Mutations in a nanobody directed at a cupin domain

The starting design is a nanobody that lies along a strand of its target, a cupin domain, and reaches across to a second strand. All structures and binding changes described here are model predictions rather than experimental observations.

Target sequence: MTDVSHGPATTGPAGTHEELGPVGQEIVFENDRVRVWHIRLEPGERQPLHRHDHPYLVVAVQGAKNVVQTVDGTRIDADEPTGGVVYRDPGAVHMLTNVGDTTYLARLVELK

Starting nanobody: QVQLVETGGGLVQAGGSLRLSCAASGNISSNDFMGWYRQAPGKQRELVAAIQNDRIKAYADSVQGRFTISRDNAKNAVYLQMNSLTPEDTAVYFCNANLGGSLFFGGTNNYWGQGTQVTVSS

Backbone model:
């Protein structure tokens, strides 16, 4: 796993310092209105600390048991069903870890 | 607009249990966060538990394993089962709905109930 994160530093969960990384791993579509990210997390893998500057949707192409940890110390246990869709306002700074035993696949759709 | 009405608060001895209920009316979907925050005198309001659909849940560390949040989407109701209560759980408990899909306080479309007092005596 290569660390490619060079975003502004902020305090991560439990008070650690960590640079912000990208929202997802690969942009699969983008125009003036939307940006769509691919996210793939194998069991135990983590989407590093990142900030959501846009409102967004998350579509679970293949669900998994994830934990979201926010910079304020909140832990969210997300047992995401395959085909599930959630909407989020911007502003969250968090990281996501696949804590289950199946691959997590998602499309994250940012709304500009 | 959303209206939230809490019930189930009261006085209980330490070690006891209470079940809080919150009924929502208005434009709420199962994909909105609903939950419970609490505020003790002189303290800031803090998250206790929240749920989005039936499967995305958050708990404060201090209540993990003792409290259980659940949701009845047909009734637009959320419940908090509180077991093994201690005097440190004494607070006004507020039902919350966040239609912006976030537990982040800076988001929009937050709705609050008027609160219900929970008092745990030693």
């Amino acid at each position: 796993m290569t660390d490619v994160s060079h975003g502004p530093a902020t305090t991560g969960p439990a008070g650690t310092h960590e640079e912000l990384g990208p929202v997802g791993q690969e942009i699969v579509f983008e125009n003036d209105r939307v940006r769509v990210w691919h996210i793939r997390l194998e069991p135990g893998e983590r989407q590093p600390l990142h900030r959501h500057d846009h409102p967004y949707l998350v579509v679970a192409v293949q669900g998994a048991k994830n934990v979201v940890q926010t910079v304020d110390g909140t832990r969210i246990d997300a047992d995401e069903p395959t085909g599930g869709v959630v909407y989020r306002d911007p502003g969250a700074v968090h990281m996501l870890t696949n804590v289950g035993d199946t691959t997590y696949l998602a499309r994250l759709v940012e709304l500009k | 607009q959303v209206q939230l009405v809490e019930t189930g608060g009261g006085l209980v001895q330490a070690g006891g249990s209470l079940r809080l209920s919150c009924a929502a009316s208005g434009n709420i979907s199962s994909n909105d966060f609903m939950g419970w925050y609490r505020q003790a005198p002189g303290k800031q309001r803090e998250l206790v538990a929240a749920i989005q659909n039936d499967r995305i849940k958050a708990y404060a560390d201090s209540v993990q394993g003792r409290f259980t949040i659940s949701r009845d989407n047909a009734k637009n109701a959320v419940y908090l089962q509180m077991n093994s209560l201690t005097p440190e759980d004494t607070a006004v408990y507020f039902c919350n709905a966040n239609l912006g899909g976030s537990l982040f306080f800076g988001g929009t479309n937050n709705y609050w109930g008027q609160g219900t007092q929970v008092t745990v005596s030693s």

Numbering runs sequentially along each chain, not by an antibody convention. In the binder's CDR2, Arg55 and Lys57 pair backbone to backbone with target Asp79 and Asp77, while Ile56 and Ala58 rest against target Ala78 and Ile76. Binder Gln52 hydrogen-bonds to target Arg88, and CDR3 meets target Ile76, Arg88, Asp89 and Gly91. Each variant is made from, and compared with, the best design so far, called the incumbent. Mutated positions always belong to the binder.

The first variant, Tyr59Arg, replaces a CDR2 tyrosine that grazes target Arg75. The predicted verdict on binding is strongly unfavorable. The variant cannot be placed reliably on the target, perhaps because it loses the ring and brings a positive charge near Arg75.

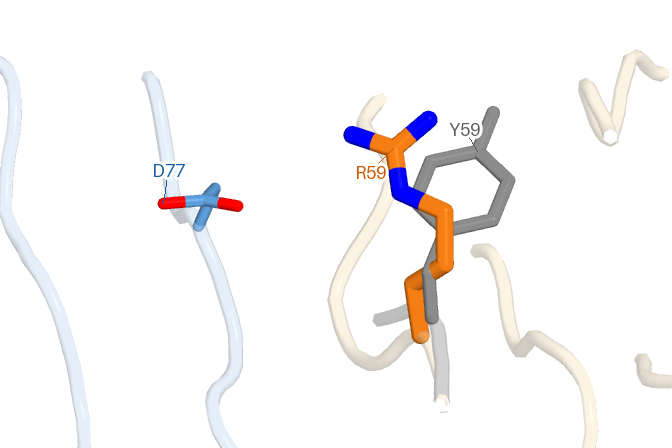
Tyr59Arg overlaid on the earlier pose near target Asp77, with the old side chain gray, the new one orange and target residues blue. Each close-up shows one of several predicted models, with close polar atoms joined by dashes; the description keeps to bonds found in a majority of the models.

Phe33Asn and Ile56Leu come together. Phe33, in CDR1, brushes target Arg88, and Ile56 rests on target Ala78. With this pair, the modelled interaction is severely undermined, and no dependable pose emerges. Leucine lacks the β-branching that suits isoleucine to a strand, but neither mutation can be singled out.

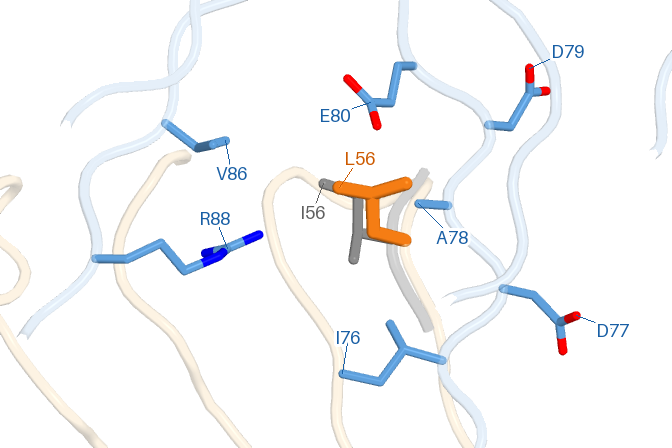
Ile56Leu overlaid on the earlier pose, among target Ile76 to Glu80, Val86 and Arg88.

Asn31Phe changes a CDR1 residue in slight contact with target Val85. Predicted affinity drops sharply, and the placement becomes uncertain. A bulky ring may not fit where the small polar amide sits, although so light a contact explains little.

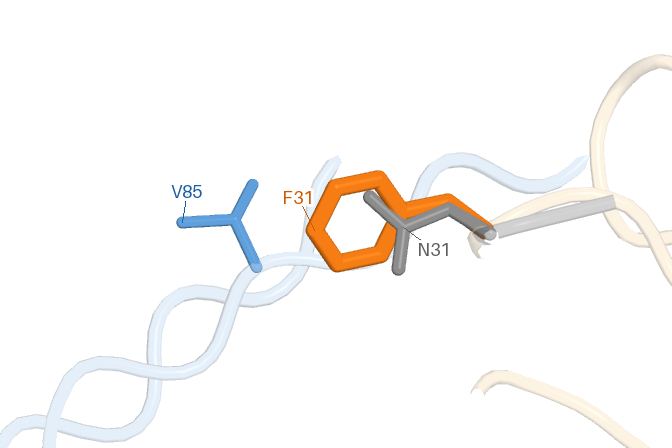
Asn31Phe overlaid on the earlier pose beside target Val85.

Leu103Phe alters the CDR3 leucine lying against target Ile76. Introducing it brings a large decline in computed binding, with no trustworthy pose. Both side chains are hydrophobic, so the site probably discriminates by shape.

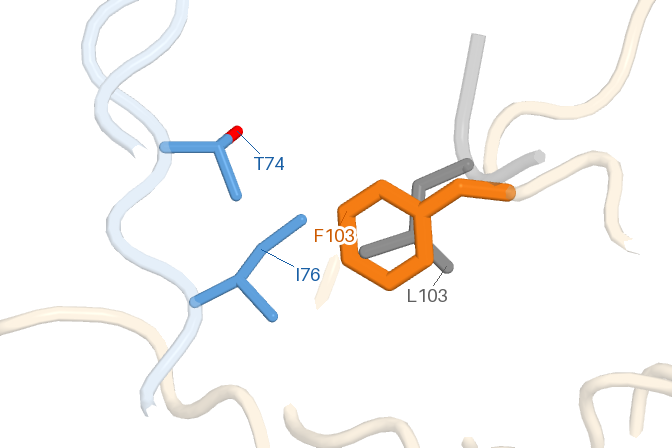
Leu103Phe overlaid on the earlier pose near target Thr74 and Ile76.

Arg55Tyr replaces an arginine that lies against target Asp79 and Pro81, hydrogen-bonds to the Asp79 backbone and forms a salt bridge with its side chain. The binder bearing it is predicted to hold the target far better, and becomes the incumbent. Tyr55 keeps the backbone pairing and contacts Asp79, Glu80, Pro81 and Val86, suggesting that a broad ring on this surface is worth more than the salt bridge. Elsewhere, binder Asn31 and Gln52 gain hydrogen bonds to the backbone of target Tyr87, while binder Gly100 loses its bond to target Asp89.

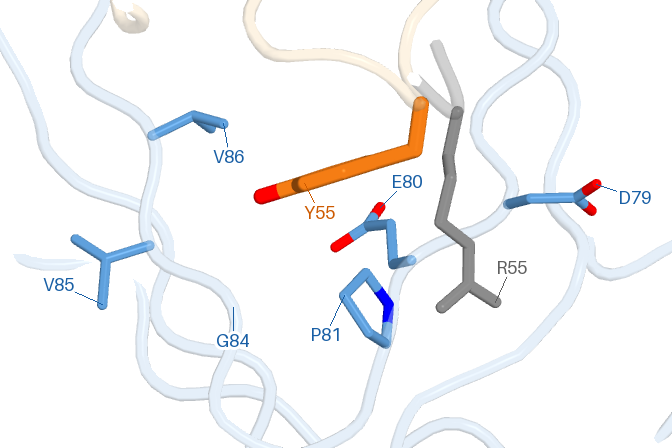
Arg55Tyr with target Asp79 to Pro81 and Gly84 to Val86.

Ala58Pro changes the CDR2 alanine touching target Ile76. This variant is expected to fall far short of the incumbent, and it finds no convincing pose. Proline restricts the backbone and lacks an amide hydrogen, which probably distorts the strand beside the pairing made by binder Lys57.

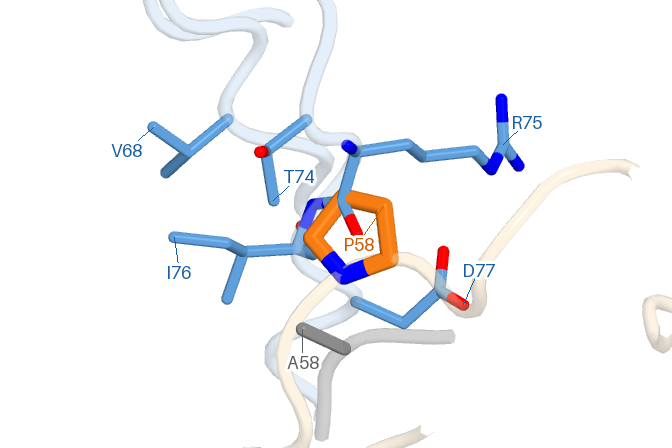
Ala58Pro overlaid on the earlier pose near target Val68 and Thr74 to Asp77.

Gly101Glu adds a side chain to a CDR3 glycine whose backbone now pairs with target Asp89. Here the computed verdict is heavily unfavorable. Glu101 contacts target Tyr87 but loses the pairing. The loop may need glycine's flexibility, and a carboxylate near Asp89 could add repulsion.

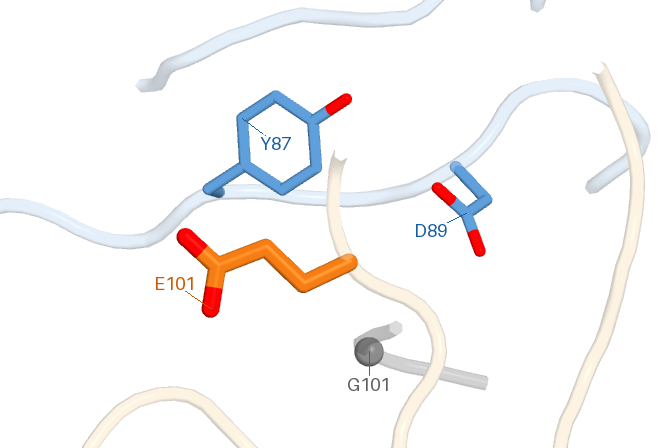
Gly101Glu near target Tyr87 and Asp89, with the earlier binder overlaid on the new pose.

Gly101Tyr changes the same glycine, together with Phe104Ala, which removes a CDR3 ring that skims target Asp72. These mutations weaken the predicted interaction. Tyr101 keeps the Asp89 backbone bond and lies against target Tyr87, Arg88 and Asp89, while Ala104 makes no lasting contact. Added contacts thus do not ensure a gain, though the cost could come from either mutation.

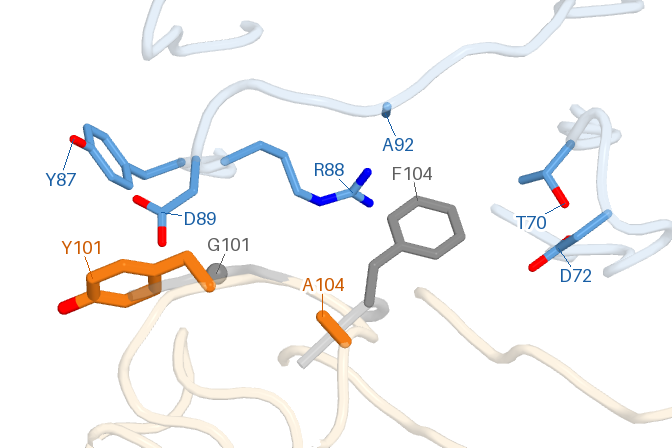
Gly101Tyr and Phe104Ala with target Thr70, Asp72, Tyr87 to Asp89 and Ala92.

Asn53Phe replaces a CDR2 residue at the fringe of target Val85. Predicted affinity rises, and the variant becomes the incumbent. Phe53 only grazes Val85 and Val86, but the interface shifts: binder Tyr59 gains a backbone pairing with target Arg75, and the Gly101 backbone bonds to target Arg88. Binder Asn31 lets go of Tyr87, and Gln52 of Val86. The gain may owe more to this resettling than to the ring's light hydrophobic contact.

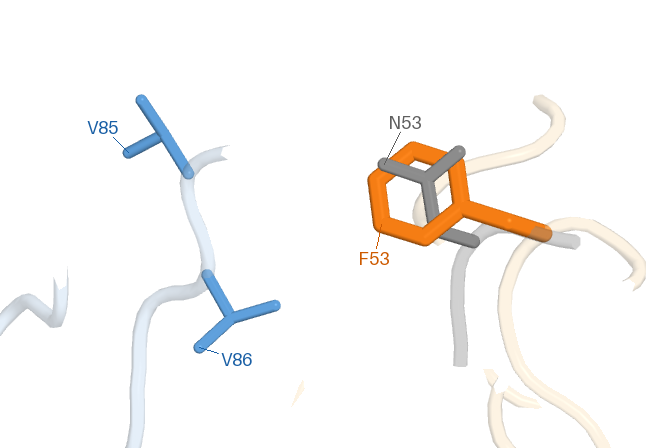
Asn53Phe beside target Val85 and Val86.

Tyr55Arg, paired with Gly101Ser, restores the original arginine in place of the ring on target Asp79 and Pro81, and alters the glycine bonded to target Arg88. The pair produces a steep decline in modelled binding and leaves the pose unresolved. Undoing the earlier gain at position 55 could suffice, so the serine's share is unknown.

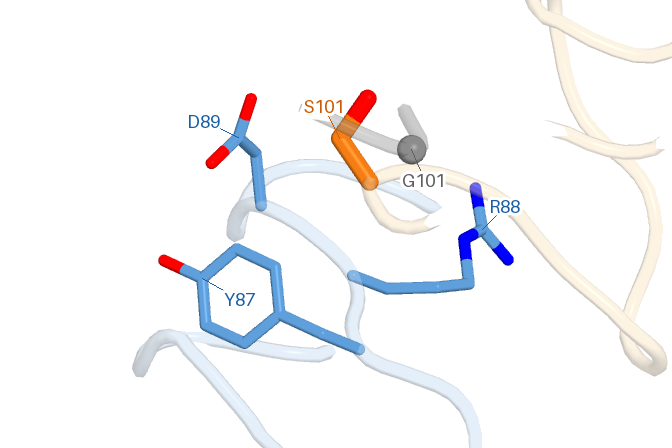
Gly101Ser with target Tyr87, Arg88 and Asp89.

Phe33Thr removes a ring now resting on target Arg88, and Thr108Ala trims a CDR3 residue with no persistent target contact. The binder bearing both is predicted to bind better, and is carried forward as the incumbent. Neither new residue touches the target consistently, so contacts do not explain the gain, and neither mutation can be credited alone.

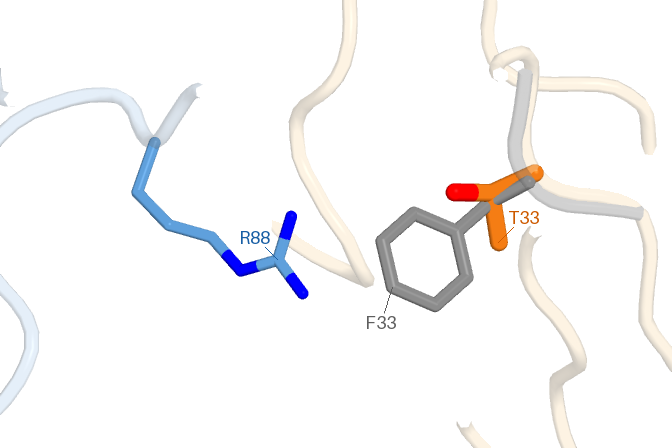
Phe33Thr near target Arg88.

Tyr59Met changes the tyrosine whose backbone now pairs with target Arg75. The variant is expected to bind far less well than the incumbent, and has no reliable placement. Methionine can make the same backbone bonds, so the tyrosine side chain presumably helps hold this segment in position.

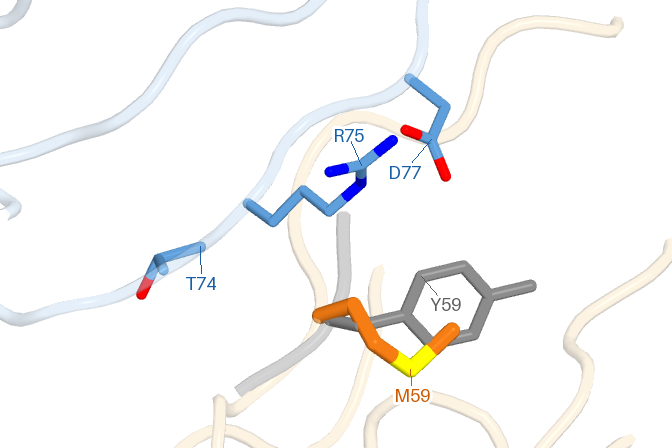
Tyr59Met overlaid on the earlier pose near target Thr74, Arg75 and Asp77.

Phe105Tyr adds a hydroxyl to a CDR3 ring that has no regular contact with the target. The predicted verdict is neutral, and the incumbent stays. Tyr105 also remains clear of the target, which plausibly explains the tolerance.

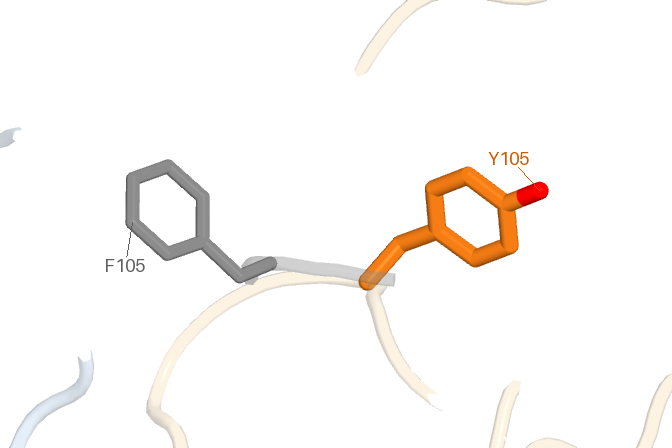
Phe105Tyr with the earlier binder overlaid on the new pose and no target residue close enough to draw.

Gln52Tyr and Tyr55Arg together replace the glutamine bonded to target Arg88 and the ring on target Asp79 and Pro81. The computed interaction is badly undermined, with no credible pose. Tyrosine may crowd position 52, but the accompanying reversion at 55 prevents a separate judgment.

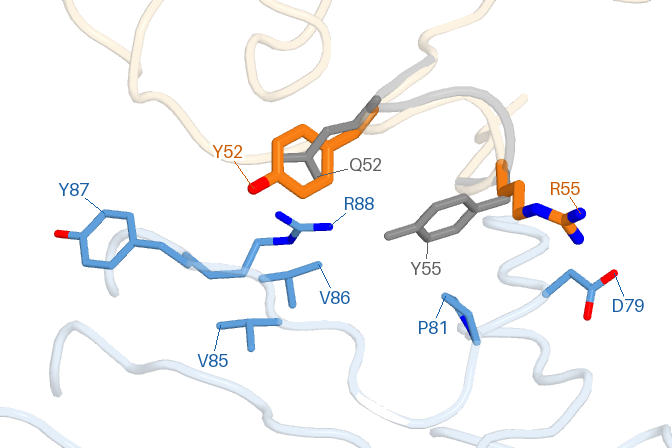
Gln52Tyr and Tyr55Arg overlaid on the earlier pose near target Asp79, Pro81 and Val85 to Arg88.

Gln52Glu alone turns that partner of target Arg88 from an amide into an acid. Predicted affinity goes down. Glu52 does form a salt bridge with Arg88, but the binder's Gly101 loses its bond to that arginine, and its framework residue Asp61 leaves target Gly73. The new charge may draw Arg88 away from CDR3, at a net cost.

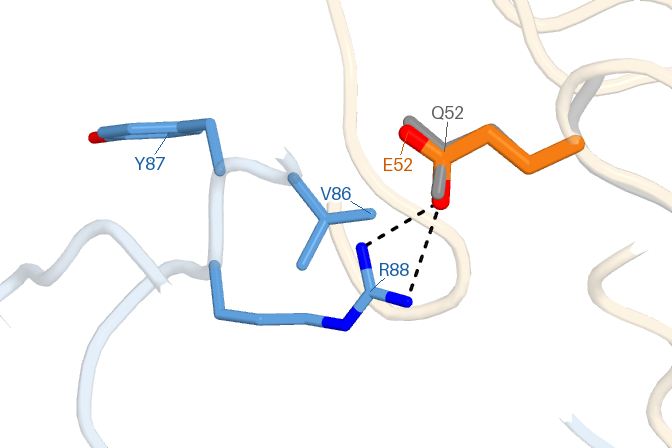
Gln52Glu with target Val86, Tyr87 and Arg88.

Phe104Val shrinks a side chain that now lies against target Thr74 and Ile76. It brings no appreciable shift in modelled binding, and the incumbent is retained. Val104 makes no sustained contact, so the ring's packing appears to contribute little.

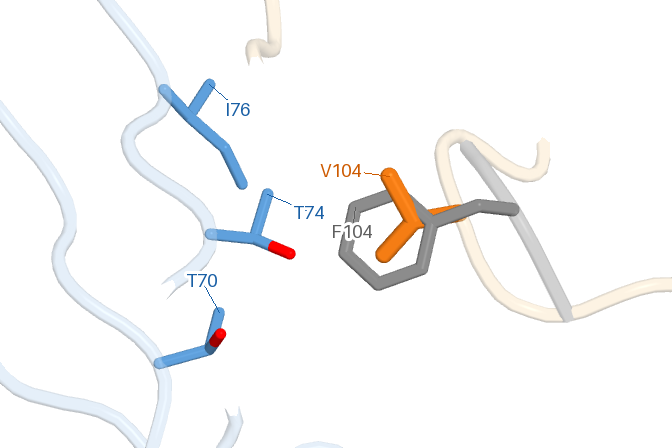
Phe104Val with target Thr70, Thr74 and Ile76.

Tyr55Asn puts a small amide in place of the ring covering target Asp79 and Pro81. This binder is predicted to hold the target far more weakly than the incumbent, and its pose is uncertain. Asparagine probably covers too little of a surface that arginine reaches and tyrosine suits better.

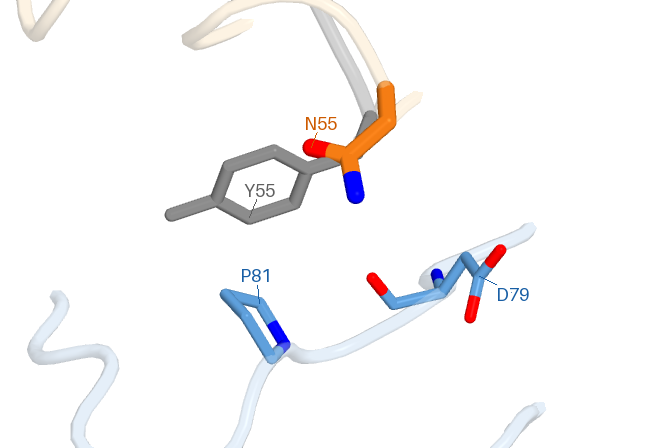
Tyr55Asn overlaid on the earlier pose near target Asp79 and Pro81.

Tyr59Trp enlarges the ring of the residue paired with target Arg75. The variant is expected to fall well below the incumbent, by a large margin. It adopts a different pose, in which Trp59 pairs with the backbone of target His17 and contacts His17 and Glu19. Given the arginine and methionine results, the original pose seems to need tyrosine's particular shape, not just bulk or aromaticity.

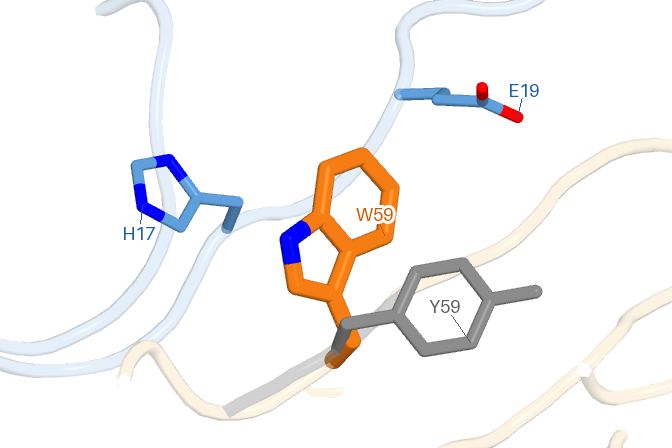
Tyr59Trp near target His17 and Glu19, with the earlier binder overlaid on the new pose.

Ile56Pro replaces the isoleucine resting on target Ala78. The computed verdict is strongly unfavorable, and no well-defined pose is found. Proline here falls between binder Tyr55 and Lys57, and probably bends the backbone that pairs them with the target.

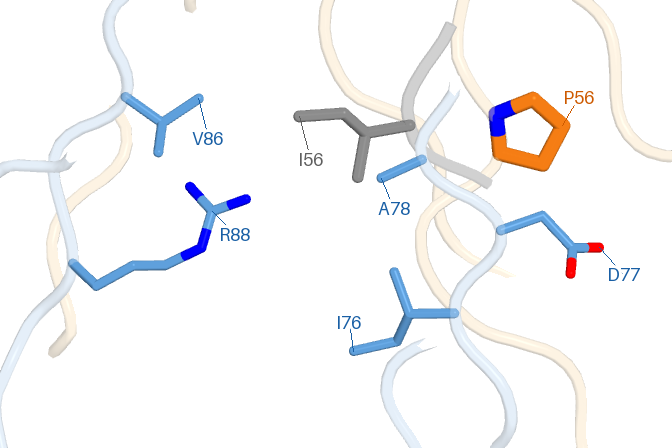
Ile56Pro overlaid on the earlier pose near target Ile76 to Ala78, Val86 and Arg88.

The best design overall carries Phe33Thr, Asn53Phe, Arg55Tyr and Thr108Ala. It is predicted to bind far better than the starting nanobody, through a confidently modelled interface.

Final nanobody: QVQLVETGGGLVQAGGSLRLSCAASGNISSNDTMGWYRQAPGKQRELVAAIQFDYIKAYADSVQGRFTISRDNAKNAVYLQMNSLTPEDTAVYFCNANLGGSLFFGGANNYWGQGTQVTVSS

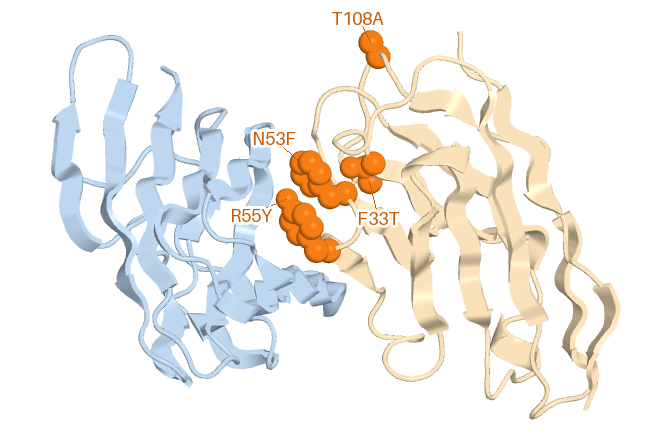
The final complex, with the target pale blue, the binder pale orange and side chains that differ from the start shown as orange spheres.

The predictions favor a binder that runs a strand along target Arg75 to Asp79, pairing through the backbones of binder positions 55, 57 and 59, with framework Asp61 and Gln64 continuing the contact at target Gly73 and Arg75. Tyrosine is the preferred side chain among those tried at 55, over target Asp79 and Pro81, and at 59. Between them, Ile56 and Ala58 supply nonpolar side chains that leave the strand intact. Around target Arg88, the predictions favor neutral Gln52 and flexible Gly101, with Ser102 bonding to target Asp89 and Leu103 fitting against target Ile76 and Arg88. Phenylalanine is favored at 53, near the target's valines, and Thr33 and Ala108 are supported only as a pair. Positions 104 and 105 tolerate the changes tried singly.

The predictions disfavor proline within the paired strand, phenylalanine at 31 or 103, and glutamate at 52 or 101. They also caution against choosing a residue for its salt bridge alone: at both 52 and 55, a neutral side chain gives better modelled binding than the charged one that forms the bridge.